# Side-chain swaps in an antibody Fv against ribosomal protein uL23

The binder covered a surface of large ribosomal subunit protein uL23, from Planctomycetota, where the N-terminal helix and strand met the end of a second helix and the C-terminal tail. This surface combined hydrophobic side chains with arginines and acidic loop residues.

Target sequence: MRDPRQIVLRPLLNEKGELLKQRVRAYPFEVAVSATKIEIRNAIEQIFDNVKVVAVRTMMRKGKMRRLRYKTGRTRHWKRALVFLSPDSTIDM

Starting Fv: VH: EVQLVESGGGLVQPGGSLRLSCAASGFILFYRRIHWVRQAPGKGLEWVASISHFLDDIYYADSVKGRFTISADTSKNTAYLQMNSLRAEDTAVYYCARNTSSGSYGALDYWGQGTLVTVSS VL: DIQMTQSPSSLSASVGDRVTITCRASQSIGNDLAWYQQKPGKAPKLLIYSASSLQSGVPSRFSGSRSGTDFTLTISSLQPEDFATYYCQQSDSFPLTFGQGTKVEIK

Predicted starting complex, target first:
């Protein structure tokens, strides 16, 4: 089983703090392009206490142009995951 | 077994600096928010600072802003508190504590044993 | 900043007593309230989170409740190991803030 740090990369926030206050059924993350739904489920349940994942949906997204310090480059395509939790589960960070 | 172990406390003169460490084991620090909380001798608890690498955010109490810097080295699974321009009122036991991932925001489910910082002439 | 006012600041009780400690928030914090127990020379220990949820490993004689901005920690039958200082803490917003503490002493 891969290290969760190689699978779940960052939370995706539509607005500041939205994920932290999200008590709904779906939580969006950026995940490794190579990550399977099973790997994402296992990683999330390992990372967060008392969490049960009922479904994972994944989709590929187009990379973006960005500037970091004195460099310009295109980010690679990335994978988004929607992680659906059981009604009794939440993620609070 | 989740553990947090603070180190780096000691005696320092006013205006001095000190760096505290919080070594974490039994969980991946990258995903979990860490707080520093202090307790002056015979006094109550005061929250000091918080970091989450996963959320890419940091917060400070007003009493320490500009003087203290919280950071983490996720490769070492360790958080740090750099304390500069120390004052007598910074004298306290300093705890690091882990944010729970269940329940509402900011409850602290595991604490270290603390490290004493004494700021005195 | 959200101020947390605990009462009483101290109390004396006997083994077997029902003990109630109150914490009031200066503004609405929903259920974002935790309770801690601290014994001399030790780190605080989480008892209750989300106002009423019992932390794993904490005896069921501890319970928490909420009425608006007033929060209550109850120990249904005080045991010898429960003599300690108790703190509430709001977790609604930064800065996180603690009540001043309630010392529970043997009568």
């Amino acid at each position: 089983m891969r290290d969760p740090r190689q699978i779940v990369l960052r939370p995706l926030l539509n607005e500041k703090g939205e994920l932290l206050k999200q008590r709904v059924r779906a939580y969006p993350f950026e995940v490794a392009v190579s990550a399977t739904k099973i790997e994402i489920r296992n990683a999330i349940e390992q990372i967060f206490d008392n969490v049960k994942v009922v479904a994972v949906r994944t989709m590929m997204r187009k990379g973006k142009m960005r500037r970091l310090r004195y460099k310009t480059g295109r980010t690679r395509h990335w994978k988004r995951a929607l992680v659906f939790l059981s009604p009794d589960s939440t993620i609070d960070m | 077994e989740v553990q947090l172990v603070e180190s780096g406390g000691g005696l320092v003169q006013p205006g001095g600096s000190l760096r505290l460490s919080c070594a974490a084991s039994g969980f991946i620090l990258f995903y979990r928010r860490i707080h520093w909380v202090r307790q002056a001798p015979g006094k109550g608890l005061e929250w000091v600072a918080s970091i989450s690498h996963f959320l890419d955010d940091i917060y400070y109490a007003d009493s320490v802003k500009g003087r203290f810097t919280i950071s983490a080295d996720t490769s070492k699974n360790t958080a740090y508190l750099q304390m500069n321009s120390l004052r007598a009122e910074d004298t306290a036991v300093y705890y690091c504590a882990r944010n729970t991932s269940s329940g509402s925001y900011g409850a602290l489910d595991y604490w270290g044993q603390g490290t004493l910082v004494t700021v005195s002439s | 900043d959200i101020q947390m006012t605990q009462s009483p600041s101290s109390l004396s009780a006997s083994v077997g007593d029902r003990v109630t400690i109150t914490c009031r928030a200066s503004q609405s914090i929903g259920n974002d309230l935790a309770w801690y127990q601290q014994k001399p020379g030790k780190a605080p220990k989480l008892l209750i989170y989300s106002a009423s949820s019992l932390q794993s490993g904490v005896p069921s004689r501890f319970s928490g409740s909420r009425s608006g901005t007033d929060f209550t920690l109850t120990i249904s039958s005080l045991q010898p190991e429960d003599f300690a200082t108790y703190y509430c803490q709001q977790s609604d917003s930064f800065p996180l803030t603690f009540g001043q503490g309630t010392k529970v002493e043997i009568k």

All structures and outcomes were computed, and none was measured in an assay. Numbering is sequential along each chain. Binder residues are labelled by chain, VH or VL, and unlabelled residues belong to the target. Each design was compared with the baseline, the best design up to that point.

## CDR-H2 and CDR-H3 at the strands and loops

It was through VH F54I/S101F/G103Y that the binder was first modified, and its predicted affinity fell sharply. VH Phe54 had rested against Val8, Arg10, Pro11, Phe29 and Met93. VH Ser101 had touched Phe48 and hydrogen-bonded to the backbones of Asp49 and Asp92, while VH Gly103 grazed the tail. The variant could not be placed reliably, so either the lost ring or the added CDR-H3 bulk may have been responsible.

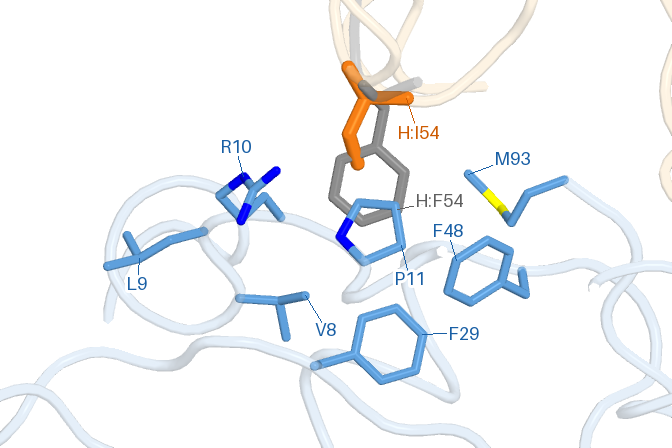
VH F54I beside target Val8, Pro11 and Phe29, with the old side chain gray, the new one orange and target residues blue. Throughout, dashed lines are the polar contacts of just the one model drawn; the text follows the consensus of the predictions, so the two can differ.

Predicted binding under VH F54L/S104Y/G106R was severely impaired, and no dependable complex emerged. The backbone of VH Ser104 had bonded to Asp92, which VH Gly106 only brushed. Leucine kept VH position 54 hydrophobic but lacked a flat ring, and the two larger CDR-H3 residues may also have crowded the tail.

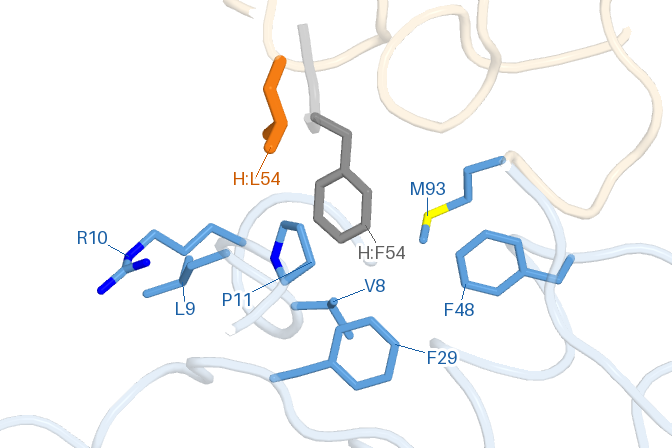
VH F54L, laid onto the earlier pose, near target Val8, Phe29 and Met93.

After VH F54L/S102D, modelled binding was greatly reduced, with no settled binding position. VH Ser102 had lain at the edge of Asp49, Asn50 and Asp92, where another carboxylate could be repelled. That effect could not be separated from the loss of VH Phe54.

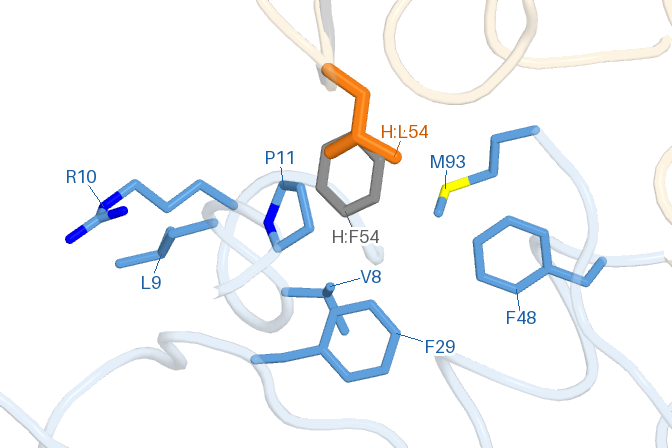
VH F54L from this design, superposed on the earlier pose beside target Arg10, Pro11 and Phe29.

The swaps VH F54W/S101N modified the binder next, and its expected affinity dropped steeply. Tryptophan retained aromatic character but may have been too large for the patch around Pro11 and Phe29. Without a trustworthy structure, the effect of the longer asparagine near Asp49 remained unclear.

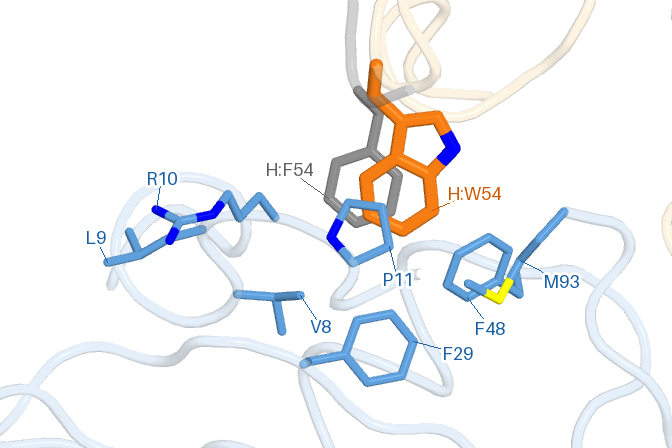
VH F54W with target Val8, Pro11, Phe29 and Met93.

Computed binding under VH N99P/S101G was strongly impaired, leaving the complex undefined. VH Asn99 had made no consistent contact, but proline restricts the backbone, and glycine removed the serine side chain beside Phe48. Either could have altered the shape of CDR-H3.

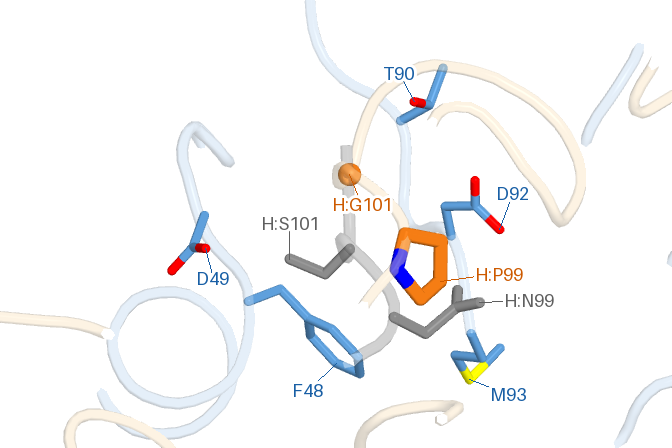
VH N99P/S101G near target Phe48, Asp49 and Asp92.

## The N-terminal helix and the C-terminal tail

After VH Y31F/L55I, predicted binding was essentially unchanged, and the starting design remained the baseline. VH Phe31 lost the tyrosine's hydrogen bonds to the backbones of Pro4, Arg5 and Val8, but still lay against these residues and Ile47. VH Ile55 reached Leu13 as well as Met93, while VH Phe30 and the backbone of VH Thr74 gained contacts with Arg5. The hydroxyl thus appeared dispensable, although these gains may have offset its loss.

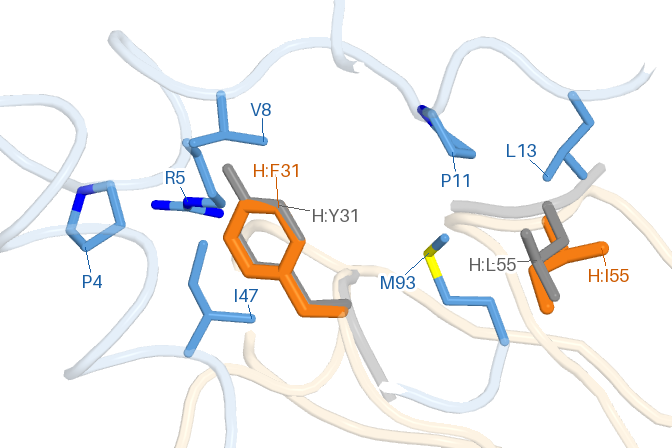
VH Y31F/L55I with target Pro4, Arg5, Val8, Leu13 and Met93.

With VH Y105W/G106M, the binder's modelled affinity fell markedly, and its placement became uncertain. VH Tyr105 had bonded to Asp92 through its backbone, so a larger ring offered no obvious benefit. Methionine may have demanded space that the neighbouring glycine had not needed.

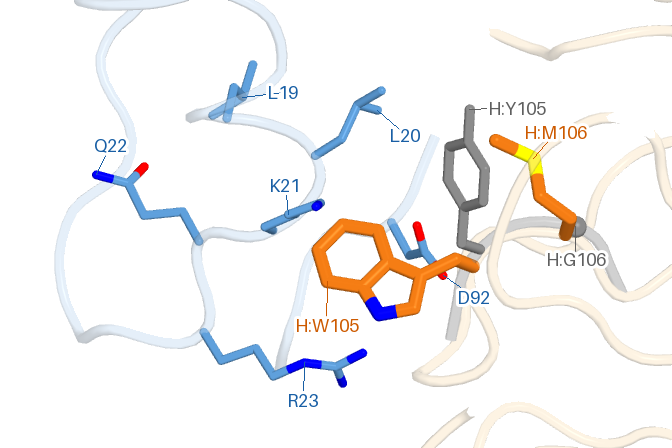
VH Y105W/G106M, laid onto the earlier pose, with target Leu19 to Arg23 and Asp92.

Expected binding under VH Y31P/R32I/L55V was heavily impaired, with no reliable arrangement of the partners. The swaps removed the ring against the N-terminal helix, eliminated the salt bridge from VH Arg32 to Asp49 and shortened the side chain touching Met93. Any of these losses could have contributed.

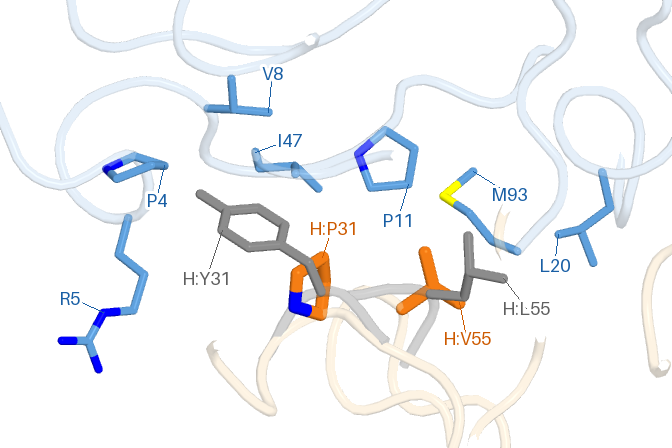
VH Y31P/L55V, superposed on the earlier pose near target Pro4, Val8, Ile47 and Met93.

After VH H53L/N99R/S104P, predicted binding was improved, and this design became the baseline. VH Arg99 formed a salt bridge with Asp92, where asparagine had had no steady partner. VH Leu53, like the histidine before it, made no lasting contact, and VH Pro104 gave up the serine's backbone bond to Asp92. The new charge pair was the likeliest explanation, though no design isolated it.

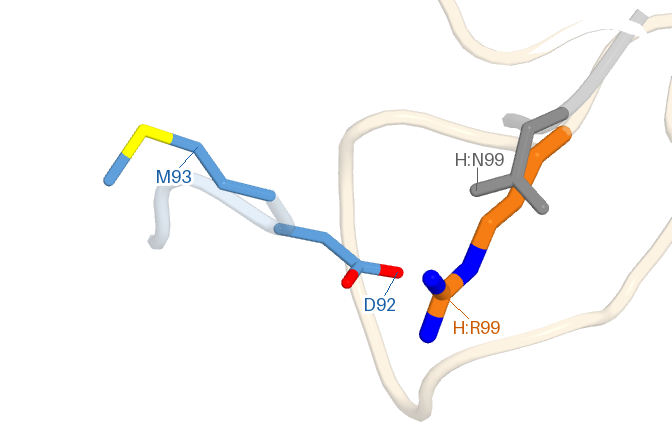
VH N99R beside target Asp92 and Met93.

This baseline was modified through VH Y31W/S101R, and its computed affinity fell sharply. Both swaps enlarged residues already in contact with the target, one against Pro4 and Val8, the other against Phe48. Crowding was plausible, but no dependable structure was available to show it.

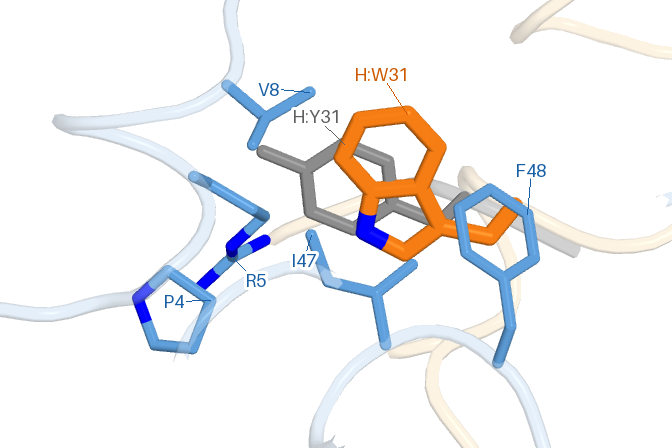
VH Y31W with target Pro4, Arg5, Val8 and Ile47.

Modelled binding under VH Y31F/Y105R was improved, and both swaps were carried forward. VH Phe31 again kept the ring contacts without the hydrogen bonds, and VH Phe30 met Arg5, although VH Leu55 lost Leu13. VH Arg105 made a backbone hydrogen bond to Asp92, whereas the baseline's tyrosine had leaned on Asp92 and Met93. Positive charge near the acidic tail may have helped, but no new salt bridge appeared.

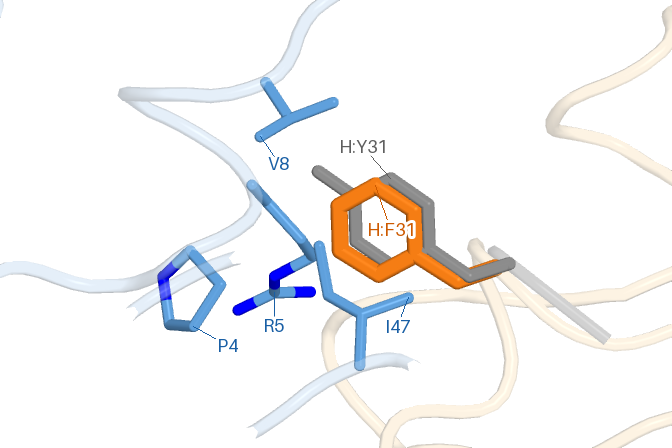
VH Y31F with target Pro4, Arg5, Val8 and Ile47.

## The Asp49 loop, Thr90 and their surroundings

After VH F30W/S101N, expected binding was improved, giving a new baseline. VH Trp30 kept the contact with Arg5, presenting a broader ring. VH Asn101 preserved the serine's contacts and also hydrogen-bonded to the Ile47 backbone, consistent with the amide's longer reach. VH Gly103 gained a backbone bond with Thr90, while VH Arg99 lost its bond to the Met93 backbone. Tolerance of asparagine here suggested that tryptophan had been the main liability in VH F54W/S101N.

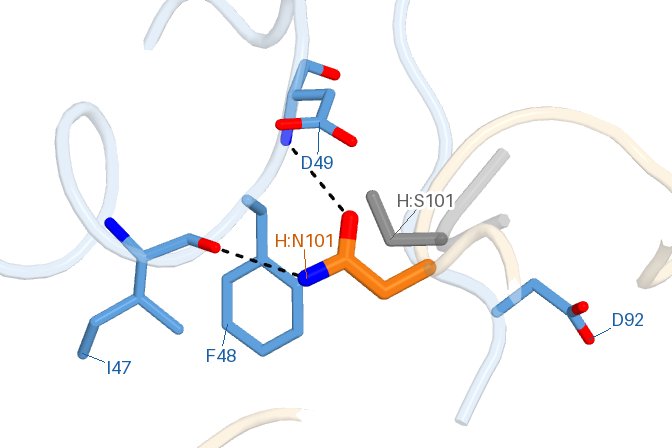
VH S101N among target Ile47, Phe48, Asp49 and Asp92.

When the binder was modified through VH S102F/G103Y, its predicted affinity dropped steeply. VH Phe102 met Phe48 and Ile91, and VH Tyr103 met Asp92, but the former hydrogen bonds to Asp49 and Thr90 disappeared. So did those from VH Asn101 to Ile47 and from VH Thr74 to Arg5. Aromatic packing seemed a poor substitute for a close, hydrogen-bonded fit.

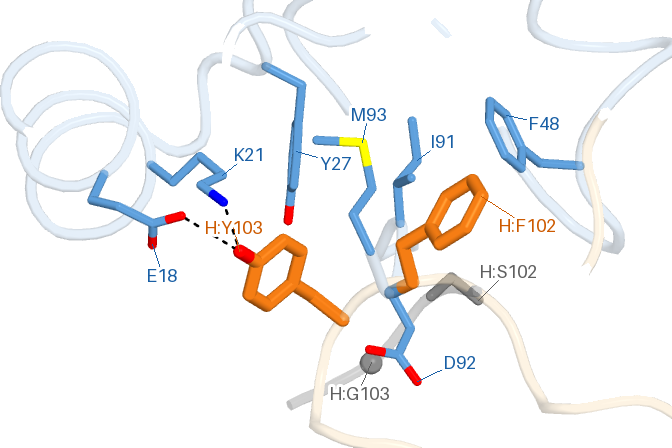
VH S102F/G103Y near target Phe48, Ile91 and Asp92, with the old binder laid onto the new pose.

Computed binding under VH N101T/P104L was impaired. VH Thr101 bonded to Asp49 but no longer reached Ile47, and VH Leu104, like proline, only skimmed the tail. VH Gly103 lost its backbone-to-backbone bond with Thr90. New hydrogen bonds from neighbouring residues to Asn50, Asp92 and Met93 apparently did not compensate, perhaps because proline had also steadied the loop.

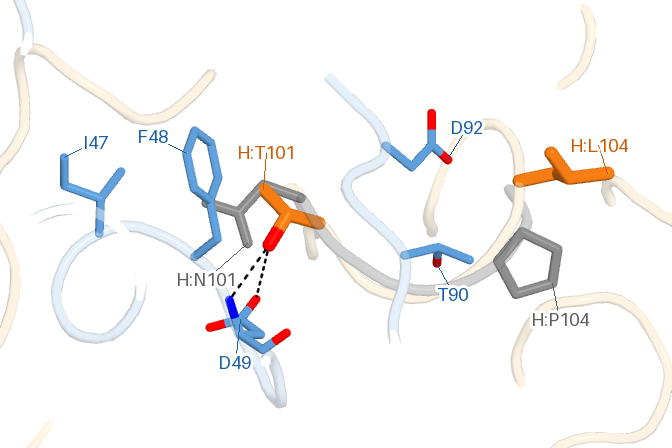
VH N101T/P104L with target Ile47, Asp49, Thr90 and Asp92.

After VH W30F/F31Y/N101S, which restored three starting residues, modelled binding was reduced. VH Tyr31 regained hydrogen bonds to the Pro4 and Val8 backbones, but VH Phe30 scarcely reached Arg5. VH Ser101 lacked the Ile47 bond, and the backbone pairing of VH Gly103 with Thr90 was lost. This supported the replaced residues as a group without ranking them.

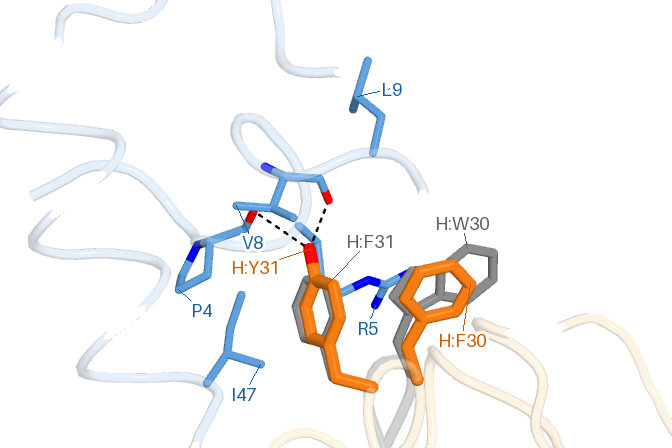
VH W30F/F31Y beside target Pro4, Arg5, Val8 and Leu9.

With VH F31G/L55R/P104Y, the binder's expected affinity fell far below the baseline's. VH Gly31 lost the packing against the N-terminal helix, VH Arg55 held Met93 but not Leu13, and VH Tyr104 found no stable partner. VH Trp30 picked up Val8 and Ile47, VH Phe54 traded Val8 for Phe48, and CDR-H3 lost bonds to Thr90 and Asp92. The interface appeared to have shifted, possibly to fill the space left by the ring.

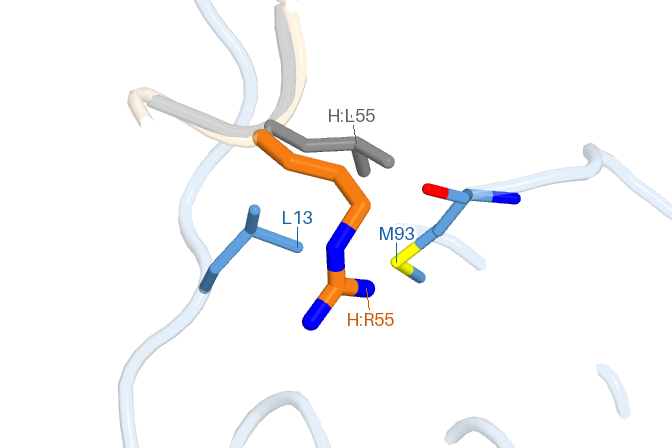
VH L55R near target Leu13 and Met93, with the old binder laid onto the new pose.

## The whole interface

The best design carried VH F30W/Y31F/H53L/N99R/S101N/S104P/Y105R, with VL unchanged. It was predicted to bind far better than the starting Fv, through a confidently modelled interface.

Final Fv: VH: EVQLVESGGGLVQPGGSLRLSCAASGFILWFRRIHWVRQAPGKGLEWVASISLFLDDIYYADSVKGRFTISADTSKNTAYLQMNSLRAEDTAVYYCARRTNSGPRGALDYWGQGTLVTVSS VL: DIQMTQSPSSLSASVGDRVTITCRASQSIGNDLAWYQQKPGKAPKLLIYSASSLQSGVPSRFSGSRSGTDFTLTISSLQPEDFATYYCQQSDSFPLTFGQGTKVEIK

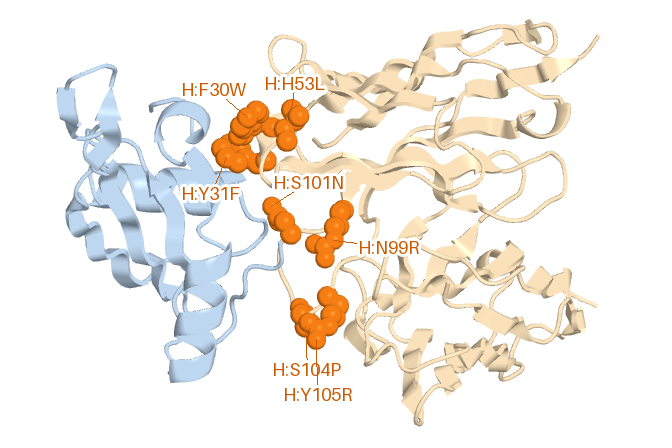
The final complex, with the target pale blue, the binder pale orange and side chains differing from the start as orange spheres.

The predictions favored aromatic rings on the target's N-terminal region: VH Trp30 on Arg5, VH Phe31 among Pro4, Val8 and Ile47, and VH Phe54 against Pro11 and Phe29. An aliphatic residue at VH position 55 suited Leu13 and Met93. At the acidic loops, they favored arginines, with VH Arg32 and VH Arg98 pairing with Asp49 and VH Arg99 with Asp92. They also favored a compact CDR-H3 tip, in which VH Asn101, VH Ser102 and VH Gly103 hydrogen-bonded to the target backbone.

The changes to avoid, by the same predictions, were replacing VH Phe54, removing the ring at VH position 31, and placing bulky side chains at VH positions 101 to 103 or 106. Because every design combined several swaps, these preferences for single positions remained inferences.